Fitting a nanobody to a pRiA4b Orf3-like protein

How can a binder cover a surface that mixes acidic side chains, exposed backbone and aromatic rings? Burying a polar group costs it its water, so it needs a new partner, while a ring needs a neighbour of suitable shape. This is the problem posed by our target, a plasmid pRiA4b Orf3-like domain-containing protein from Gammaproteobacteria. The structures and binding changes described here are computed, and none is confirmed by measurement.

Target sequence: MYTLFIQLEPLQIEPPVWRRIRVNSDCTLRKLHHFIQAAFGWHSCHLHEFQVGLNRYTPLDPEFADLQDDAQDDRRIKLTKAFKHVDRVRYTYDFGDSWQHVIALEAQEPSNVSGTWCEVLDGAGACPPEDVGGVPGYQDFLQVISQQGSEEAKEALAWAGGHFDPRLFDCRAANAAVQRICNNLWG

Starting nanobody: QVQLQESGGGLVQPGGSLRLSCAASGSISSFKRVGWYRQDPGKGRELVALINRAGSALYAGSVKGRFTISRDNAKNTVYLEMSSLKPEDTAVYYCNAKTPGFSRGSGDFWGQGTQVTVSS

Structure prediction before any mutation:
Amino acid sequence: MYTLFIQLEPLQIEPPVWRRIRVNSDCTLRKLHHFIQAAFGWHSCHLHEFQVGLNRYTPLDPEFADLQDDAQDDRRIKLTKAFKHVDRVRYTYDFGDSWQHVIALEAQEPSNVSGTWCEVLDGAGACPPEDVGGVPGYQDFLQVISQQGSEEAKEALAWAGGHFDPRLFDCRAANAAVQRICNNLWG
Amino acid sequence: QVQLQESGGGLVQPGGSLRLSCAASGSISSFKRVGWYRQDPGKGRELVALINRAGSALYAGSVKGRFTISRDNAKNTVYLEMSSLKPEDTAVYYCNAKTPGFSRGSGDFWGQGTQVTVSS
Repeated sequence: MYTLFIQLEPLQIEPPVWRRIRVNSDCTLRKLHHFIQAAFGWHSCHLHEFQVGLNRYTPLDPEFADLQDDAQDDRRIKLTKAFKHVDRVRYTYDFGDSWQHVIALEAQEPSNVSGTWCEVLDGAGACPPEDVGGVPGYQDFLQVISQQGSEEAKEALAWAGGHFDPRLFDCRAANAAVQRICNNLWG
Repeated sequence: QVQLQESGGGLVQPGGSLRLSCAASGSISSFKRVGWYRQDPGKGRELVALINRAGSALYAGSVKGRFTISRDNAKNTVYLEMSSLKPEDTAVYYCNAKTPGFSRGSGDFWGQGTQVTVSS
């Protein structure tokens, strides 16, 4: 079992957005992608990439094959191999929004459990909304919704699902989302 | 509404160079990403190059090392510098832009295209 601390960058995002998960080290980077998406609150509707030292790992999508000619398949590497010589891995979600994360290996524990398993132990900060426009777009979005009573704020909140609190993190909801990933065949 | 207008296409010999321009009717500094696609007659559009808000670029393997995408926020213009052109680069080239989802008039916008023909 690995304990991973996953920090959304840059740290000047207020409040900071991070998740701590415990995961079976025998899972693939593809499966870790789905756990991160569920733990944060995104919908896995964009390309992603892991950077492990000098190596890049990504889904090999036939539509984008020419963009991925120097990358390896993220289904072909497990966490044990990814963290063999490093204690930090980078993860980027959405080329346009460029959500960059540092994944730090905090602990390794013996386990007799095989197969897919993950739980969310702790976290902070709400996930920036899908397609909000990266860090600059998120900062603009937060500025807009803070203008109570304006039509622009009402439209932005409606787009985000009717309400948005940047400080809200619900660990039970995040863990429920992660458990649904444990029970599927993704990755 | 964002409007995109491509220019700079034309007829060029193999090994030649062209510069495509995509002029936007609004500020491109807020665009989530901008890119170039191309389409041969009877085929679907294929991605050529993308550039994001931070200035990072991705290229199709078939054009990597020969094409360069760039943006000029002050001129609200995106460029595609094409060099070492080959007959297989012959296509209609389309500019594409994507805005943040919460912005008024947000969406995925396309130009009308500019023809590039590489022929001896």

Numbering runs sequentially along each chain, without an antibody scheme. Substitutions are always in the nanobody. Each candidate is made from and compared with the parent, the best design so far.

1. Do I51V and L58F make this nanobody a better binder? Prediction: no, a worse one. In CDR2, position 51 loses a marginal contact, while F58 reaches target L67 as well as F95. However, binder N52 loses its hold on target F95, and binder E46 approaches the similarly charged target D66. These costs may outweigh the larger ring's reach. The parent stays.

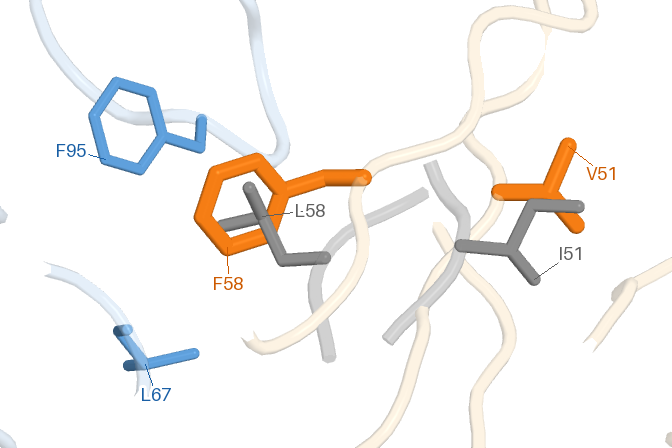
L58F and I51V beside target L67 and F95, with old side chains gray, new ones orange and target residues blue. Only one of the repeated predictions is pictured each time, with dashes for its possible hydrogen bonds; the text follows the consensus of the predictions, so the two can differ.

2. Is binding preserved in the A54Y, S56E variant? Prediction: preserved and improved. In CDR2, A54 has no lasting contact and S56 only grazes target F95. Y54 hydrogen-bonds to the backbone of target D97 and V135 and rests against S98 and P136, while E56 hydrogen-bonds to target S98. Tyrosine plausibly suits this spot because its ring and hydroxyl can bridge neighbouring target loops. Both substitutions enter the parent.

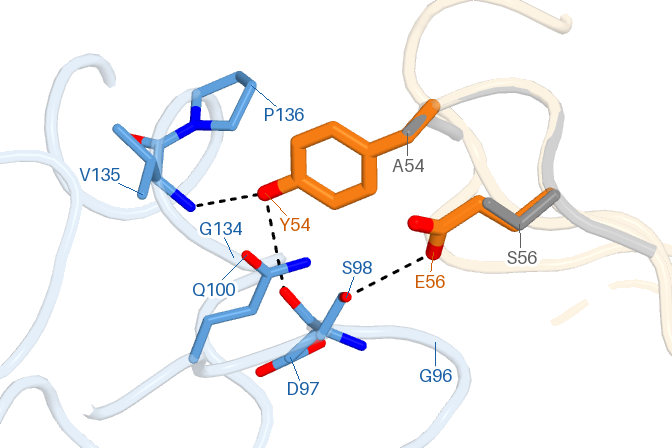
A54Y and S56E with target D97, S98, V135 and P136.

3. What are E56P and Y59N likely to do to binding? Prediction: likely diminish it. P56 gives up the hydrogen bond to target S98, although N59 bonds through its backbone to target D66. The nanobody settles differently, and binder L50, N52 and R53 lose contacts. Proline may strain CDR2, but its effect cannot be separated from that of Y59N. Neither is kept.

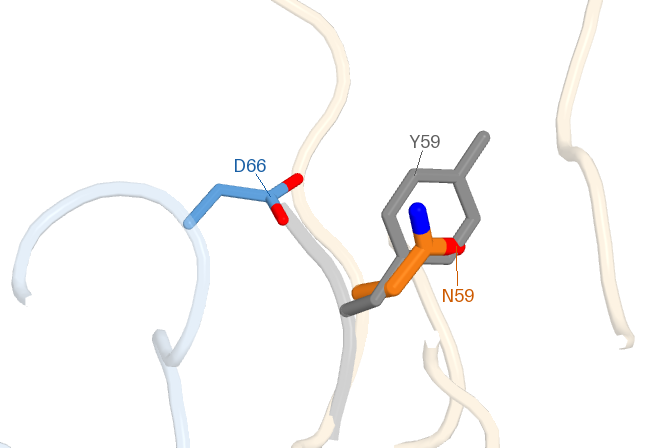
Y59N near target D66, with the old binder overlaid on the new pose.

4. Do E56T and A57T improve this binder? Prediction: no, it is about the same. T56 trades the hydrogen bond to target S98 for contact with F95, and position 57 still only brushes that ring. Binder Y54 loses its bond to target D97. The gains and losses may cancel, suggesting that glutamate is not essential at 56. The parent is unchanged.

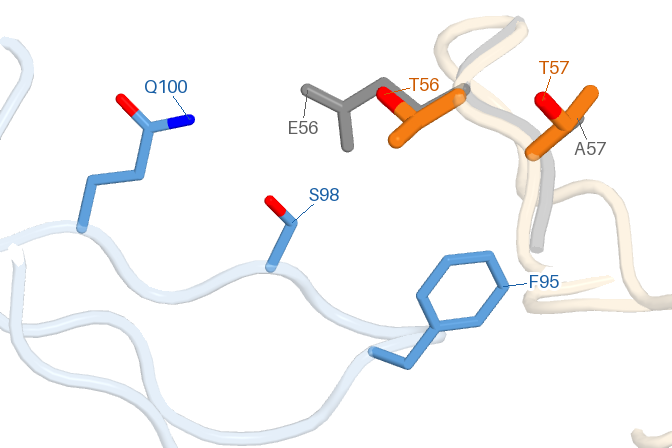
E56T and A57T near target F95, S98 and Q100.

5. Is binding preserved with R53T, E56Y and G101M? Prediction: no, it is greatly reduced. In the parent, R53 bonds to the backbone of target G133, E56 to target S98, and the backbone of G101, in CDR3, to target D131 and W159. The candidate has no reliably modelled placement, so we cannot tell which disruption matters most. It is dropped.

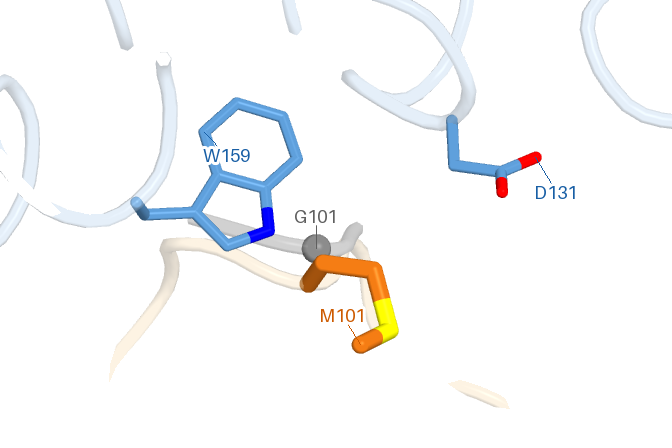
G101M with target D131 and W159.

6. What are L50H and G101R likely to do to binding? Prediction: likely weaken it. Polar H50 loses the contact that leucine makes with target F95. R101 gains a salt bridge to target D131, but loses the backbone bond to W159, and binder R104 parts from target E155. The new charge pair apparently fails to repay these losses. The parent stays.

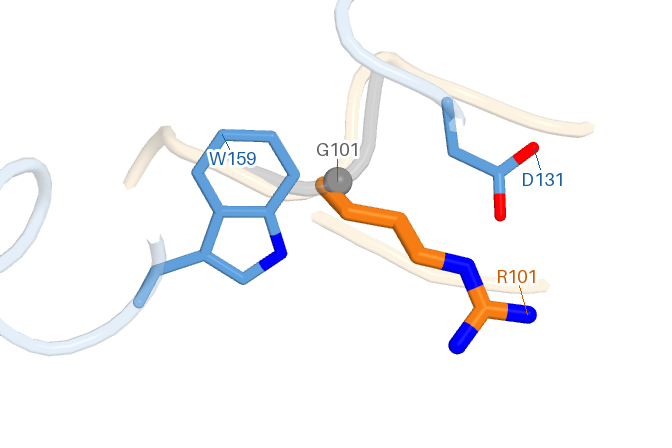
G101R with target D131 and W159.

7. Do N52V and G101Y make a better binder? Prediction: no, a much worse one. Valine lacks the amide with which N52 can hydrogen-bond to the backbone of target F95, and tyrosine adds bulk where G101 approaches target D131 and W159. Either could be damaging, but the modelled complex is too uncertain to show how. Both are discarded.

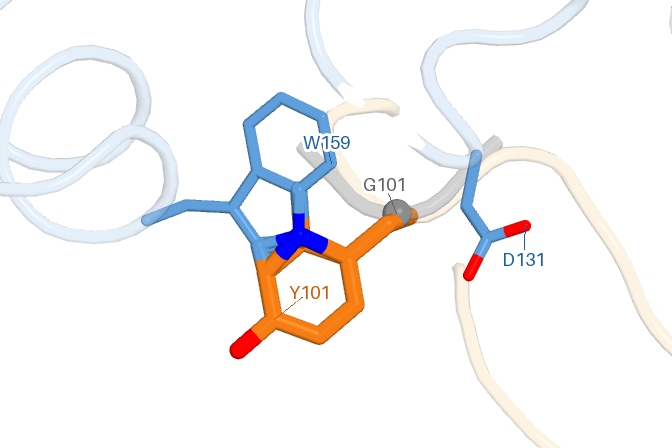
G101Y with target D131 and W159.

8. Does binding survive G101V and R104K? Prediction: it is sharply reduced. V101 touches target D131 and W159 but loses the backbone bond to D131, perhaps because branched valine restricts the loop. K104, also in CDR3, is positive like arginine, yet fails to keep the salt bridge to target E155. The parent stands.

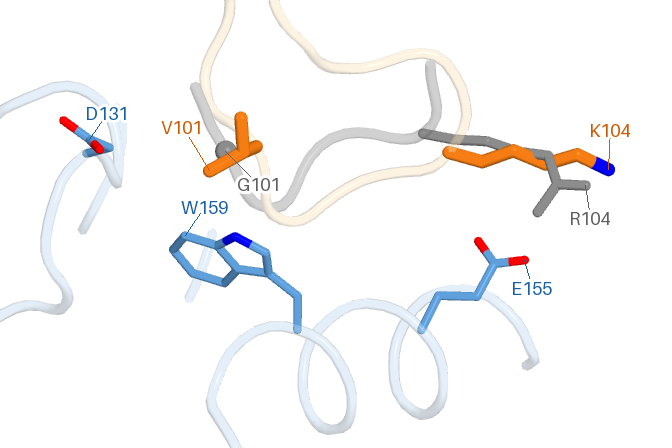
G101V and R104K with target D131, E155 and W159.

9. How are R53W and A57K likely to affect binding? Prediction: likely diminish it. W53 gives up arginine's bond to target G133, spreads across both target loops and bonds to the backbone of G96 and D97. Meanwhile binder Y54 loses its bonds to target D97 and V135, suggesting that the rings compete for space. Position 57 remains peripheral. Neither substitution is kept.

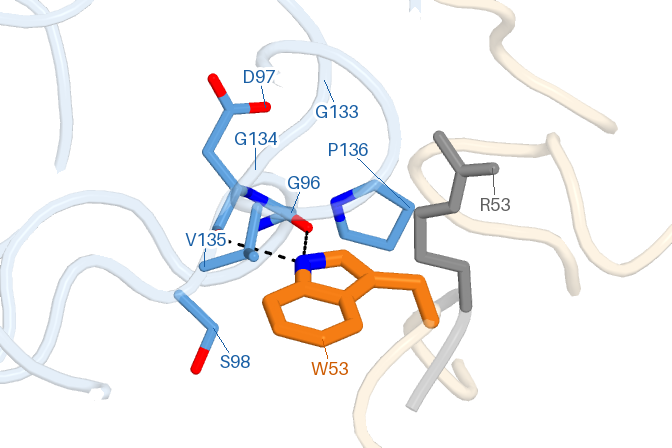
R53W among target G96, D97, S98, G133, V135 and P136.

10. Do K32R and A57T make a better binder? Prediction: yes, they do. In CDR1, R32 keeps lysine's salt bridges to target D94, D97 and D131, but lies against D131 and G133 instead of G96 and D97. Its broad guanidinium group may fit this acidic cluster better. T57 still only skims target F95, though a contribution cannot be excluded. Both join the parent.

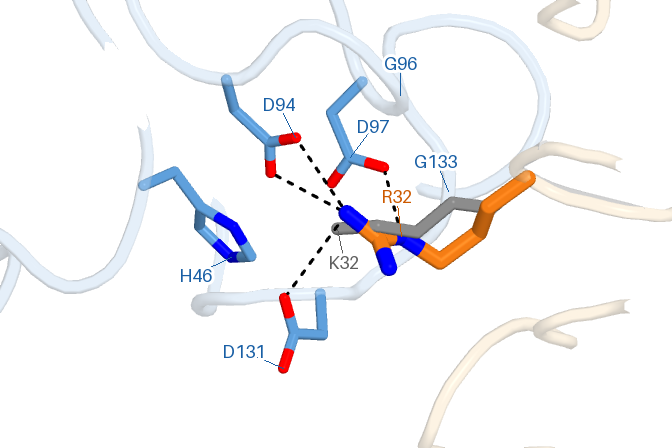
K32R with target D94, D97, D131 and G133.

11. Is binding preserved with T57D and G101A? Prediction: no, it is reduced. D57 remains at the edge of target F95. A101 touches target D131 and W159 but loses the backbone bond to W159, and binder K64 loses its salt bridge to target D69. Even a methyl group may be unwelcome at 101, although the added negative charge could also matter. The parent stays.

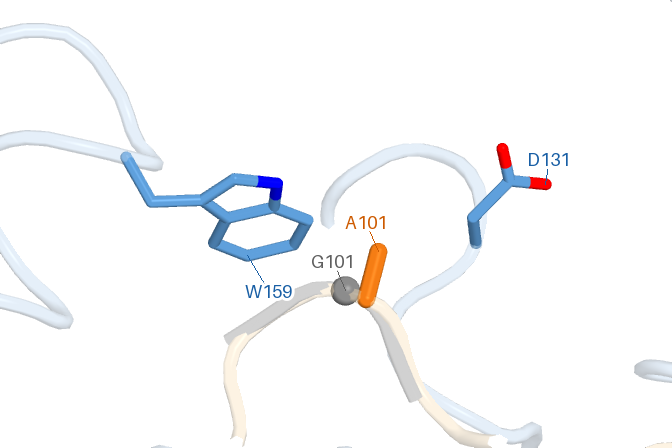
G101A with target D131 and W159.

12. What are N52Y and G101E likely to do to binding? Prediction: likely weaken it severely. Y52 still touches target F95 and G96 but lacks asparagine's hydrogen bond. E101 loses the bond to target W159 and brings a negative charge beside target D131, where repulsion is expected. The nanobody also moves on the surface. This candidate is dropped.

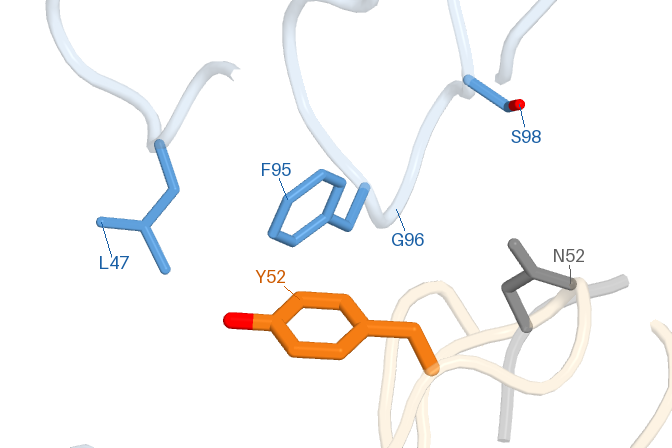
N52Y near target F95, G96 and S98.

13. Do L50I and N52Q improve the binder? Prediction: no, they make it far worse. In the parent, both positions meet target F95. Isoleucine branches nearer the backbone than leucine, and glutamine holds its amide farther out than asparagine. No dependable binding arrangement emerges, which suggests that exact shape matters at one or both positions. Neither carries forward.

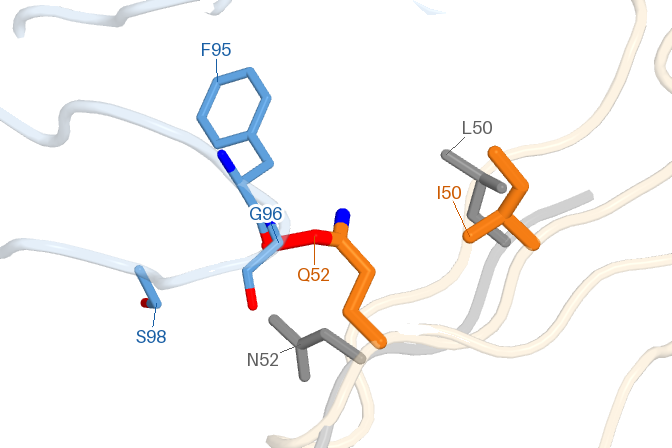
N52Q and L50I near target F95, G96 and S98.

14. Is binding preserved in the Y59W, G101R variant? Prediction: no, it is reduced. W59, like tyrosine, only grazes target D66 and L67. R101 keeps the backbone bonds to target D131 and W159 and adds a salt bridge to D131. Binder L47 loses touch with target L67, but the contacts otherwise offer little explanation. The parent stays.

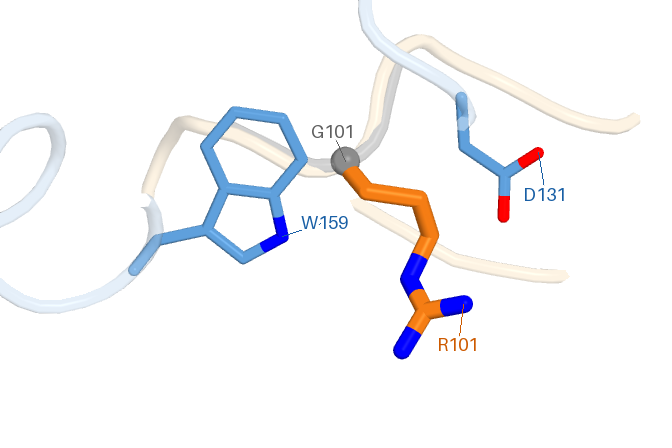
G101R beside target D131 and W159.

15. What are Y59V and G101K likely to do to binding? Prediction: likely diminish it. V59 stays marginal, while K101 keeps glycine's backbone bonds and pairs with target D131. The contacts do not explain the decline. Since larger residues at 101 repeatedly accompany poorer predictions, the loop may need glycine's conformational freedom. Both substitutions are discarded.

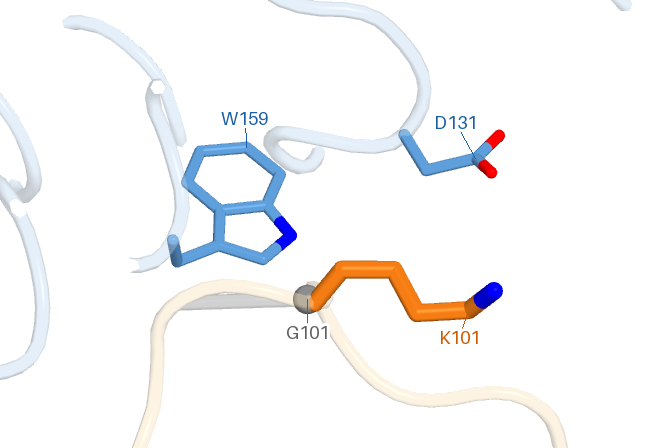
G101K with target D131 and W159.

16. Do R32K, E56I and F102P make a better binder? Prediction: no, a far worse one. K32 restores the earlier salt-bridged arrangement, and I56 loses the bond to target S98. In CDR3, P102 still touches target F141, A156 and W159 but no longer reaches V132 or D140, and binder G101 loses its bond to target W159. Removing phenylalanine from this largely hydrophobic patch is a plausible main cost. The parent stands.

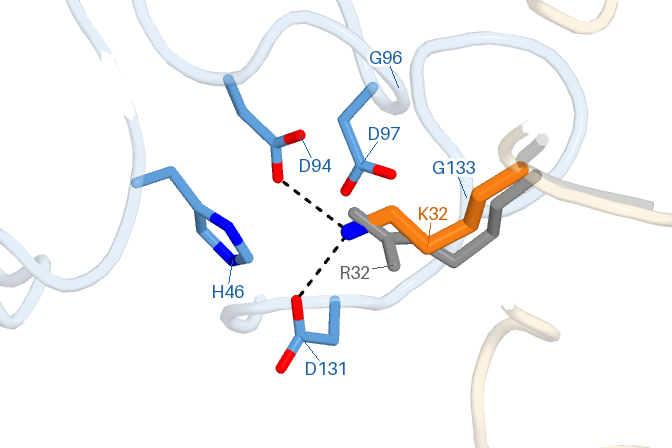
R32K with target D94, G96, D97, D131 and G133.

17. Is binding preserved with I51V and R53Y? Prediction: no, it is reduced. Position 51 remains marginal. Y53 keeps contact with target P136 but loses arginine's bond to the G133 backbone, and binder Y54 loses its bond to target D97. As with tryptophan, a ring at 53 seems to disturb its neighbour. Neither is kept.

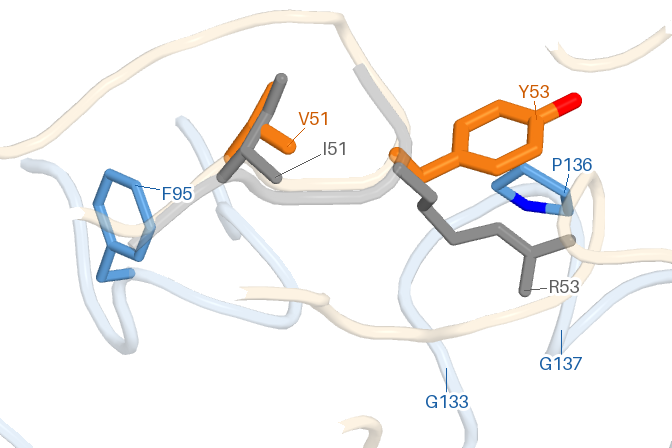
R53Y and I51V near target F95, G133 and P136.

18. What are R33E, V34M and G55D likely to do to binding? Prediction: likely enhance it. In CDR1, R33 only brushes target G96, whereas E33 lies against target F95. Positions 34 and 55 make no lasting target contact before or after, so any effect is presumably indirect, perhaps through loop shape. The contacts alone cannot assign the gain. All three enter the parent.

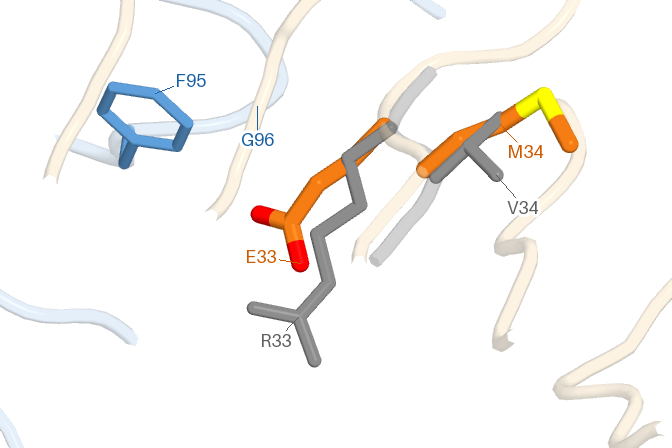
R33E and V34M near target F95 and G96.

The best design overall carries K32R, R33E, V34M, A54Y, G55D, S56E and A57T. It is predicted to bind far better than the starting nanobody, with a confidently modelled interface.

Final sequence: QVQLQESGGGLVQPGGSLRLSCAASGSISSFREMGWYRQDPGKGRELVALINRYDETLYAGSVKGRFTISRDNAKNTVYLEMSSLKPEDTAVYYCNAKTPGFSRGSGDFWGQGTQVTVSS

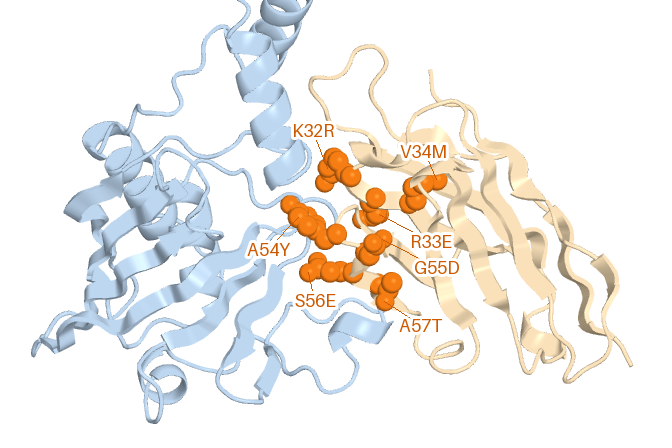
The final complex, with the target pale blue, the binder pale orange and side chains that differ from the start as orange spheres.

What does this target want from a binder? The predictions favor a positive side chain at 32, preferably arginine, facing target D94, D97 and D131. Around target F95, they favor the nonpolar L50 and L58, the short amide of N52 and, in the final combination, E33. Binder R53 and Y54 supply hydrogen bonds to exposed target backbone, while position 56 tolerates glutamate or threonine. In CDR3, the predictions favor glycine at 101 against target D131 and W159, phenylalanine at 102 in the patch around target F141 and W159, and arginine at 104 opposite target E155.

They disfavor replacing binder G101 or N52, putting a ring at 53 beside Y54, and introducing proline at 56 or 102. Because every candidate combines substitutions, these preferences remain inferences. In these models, an added salt bridge or a larger contact patch is no guarantee of improvement, and the favored designs keep the hydrogen bonds to the target's backbone intact.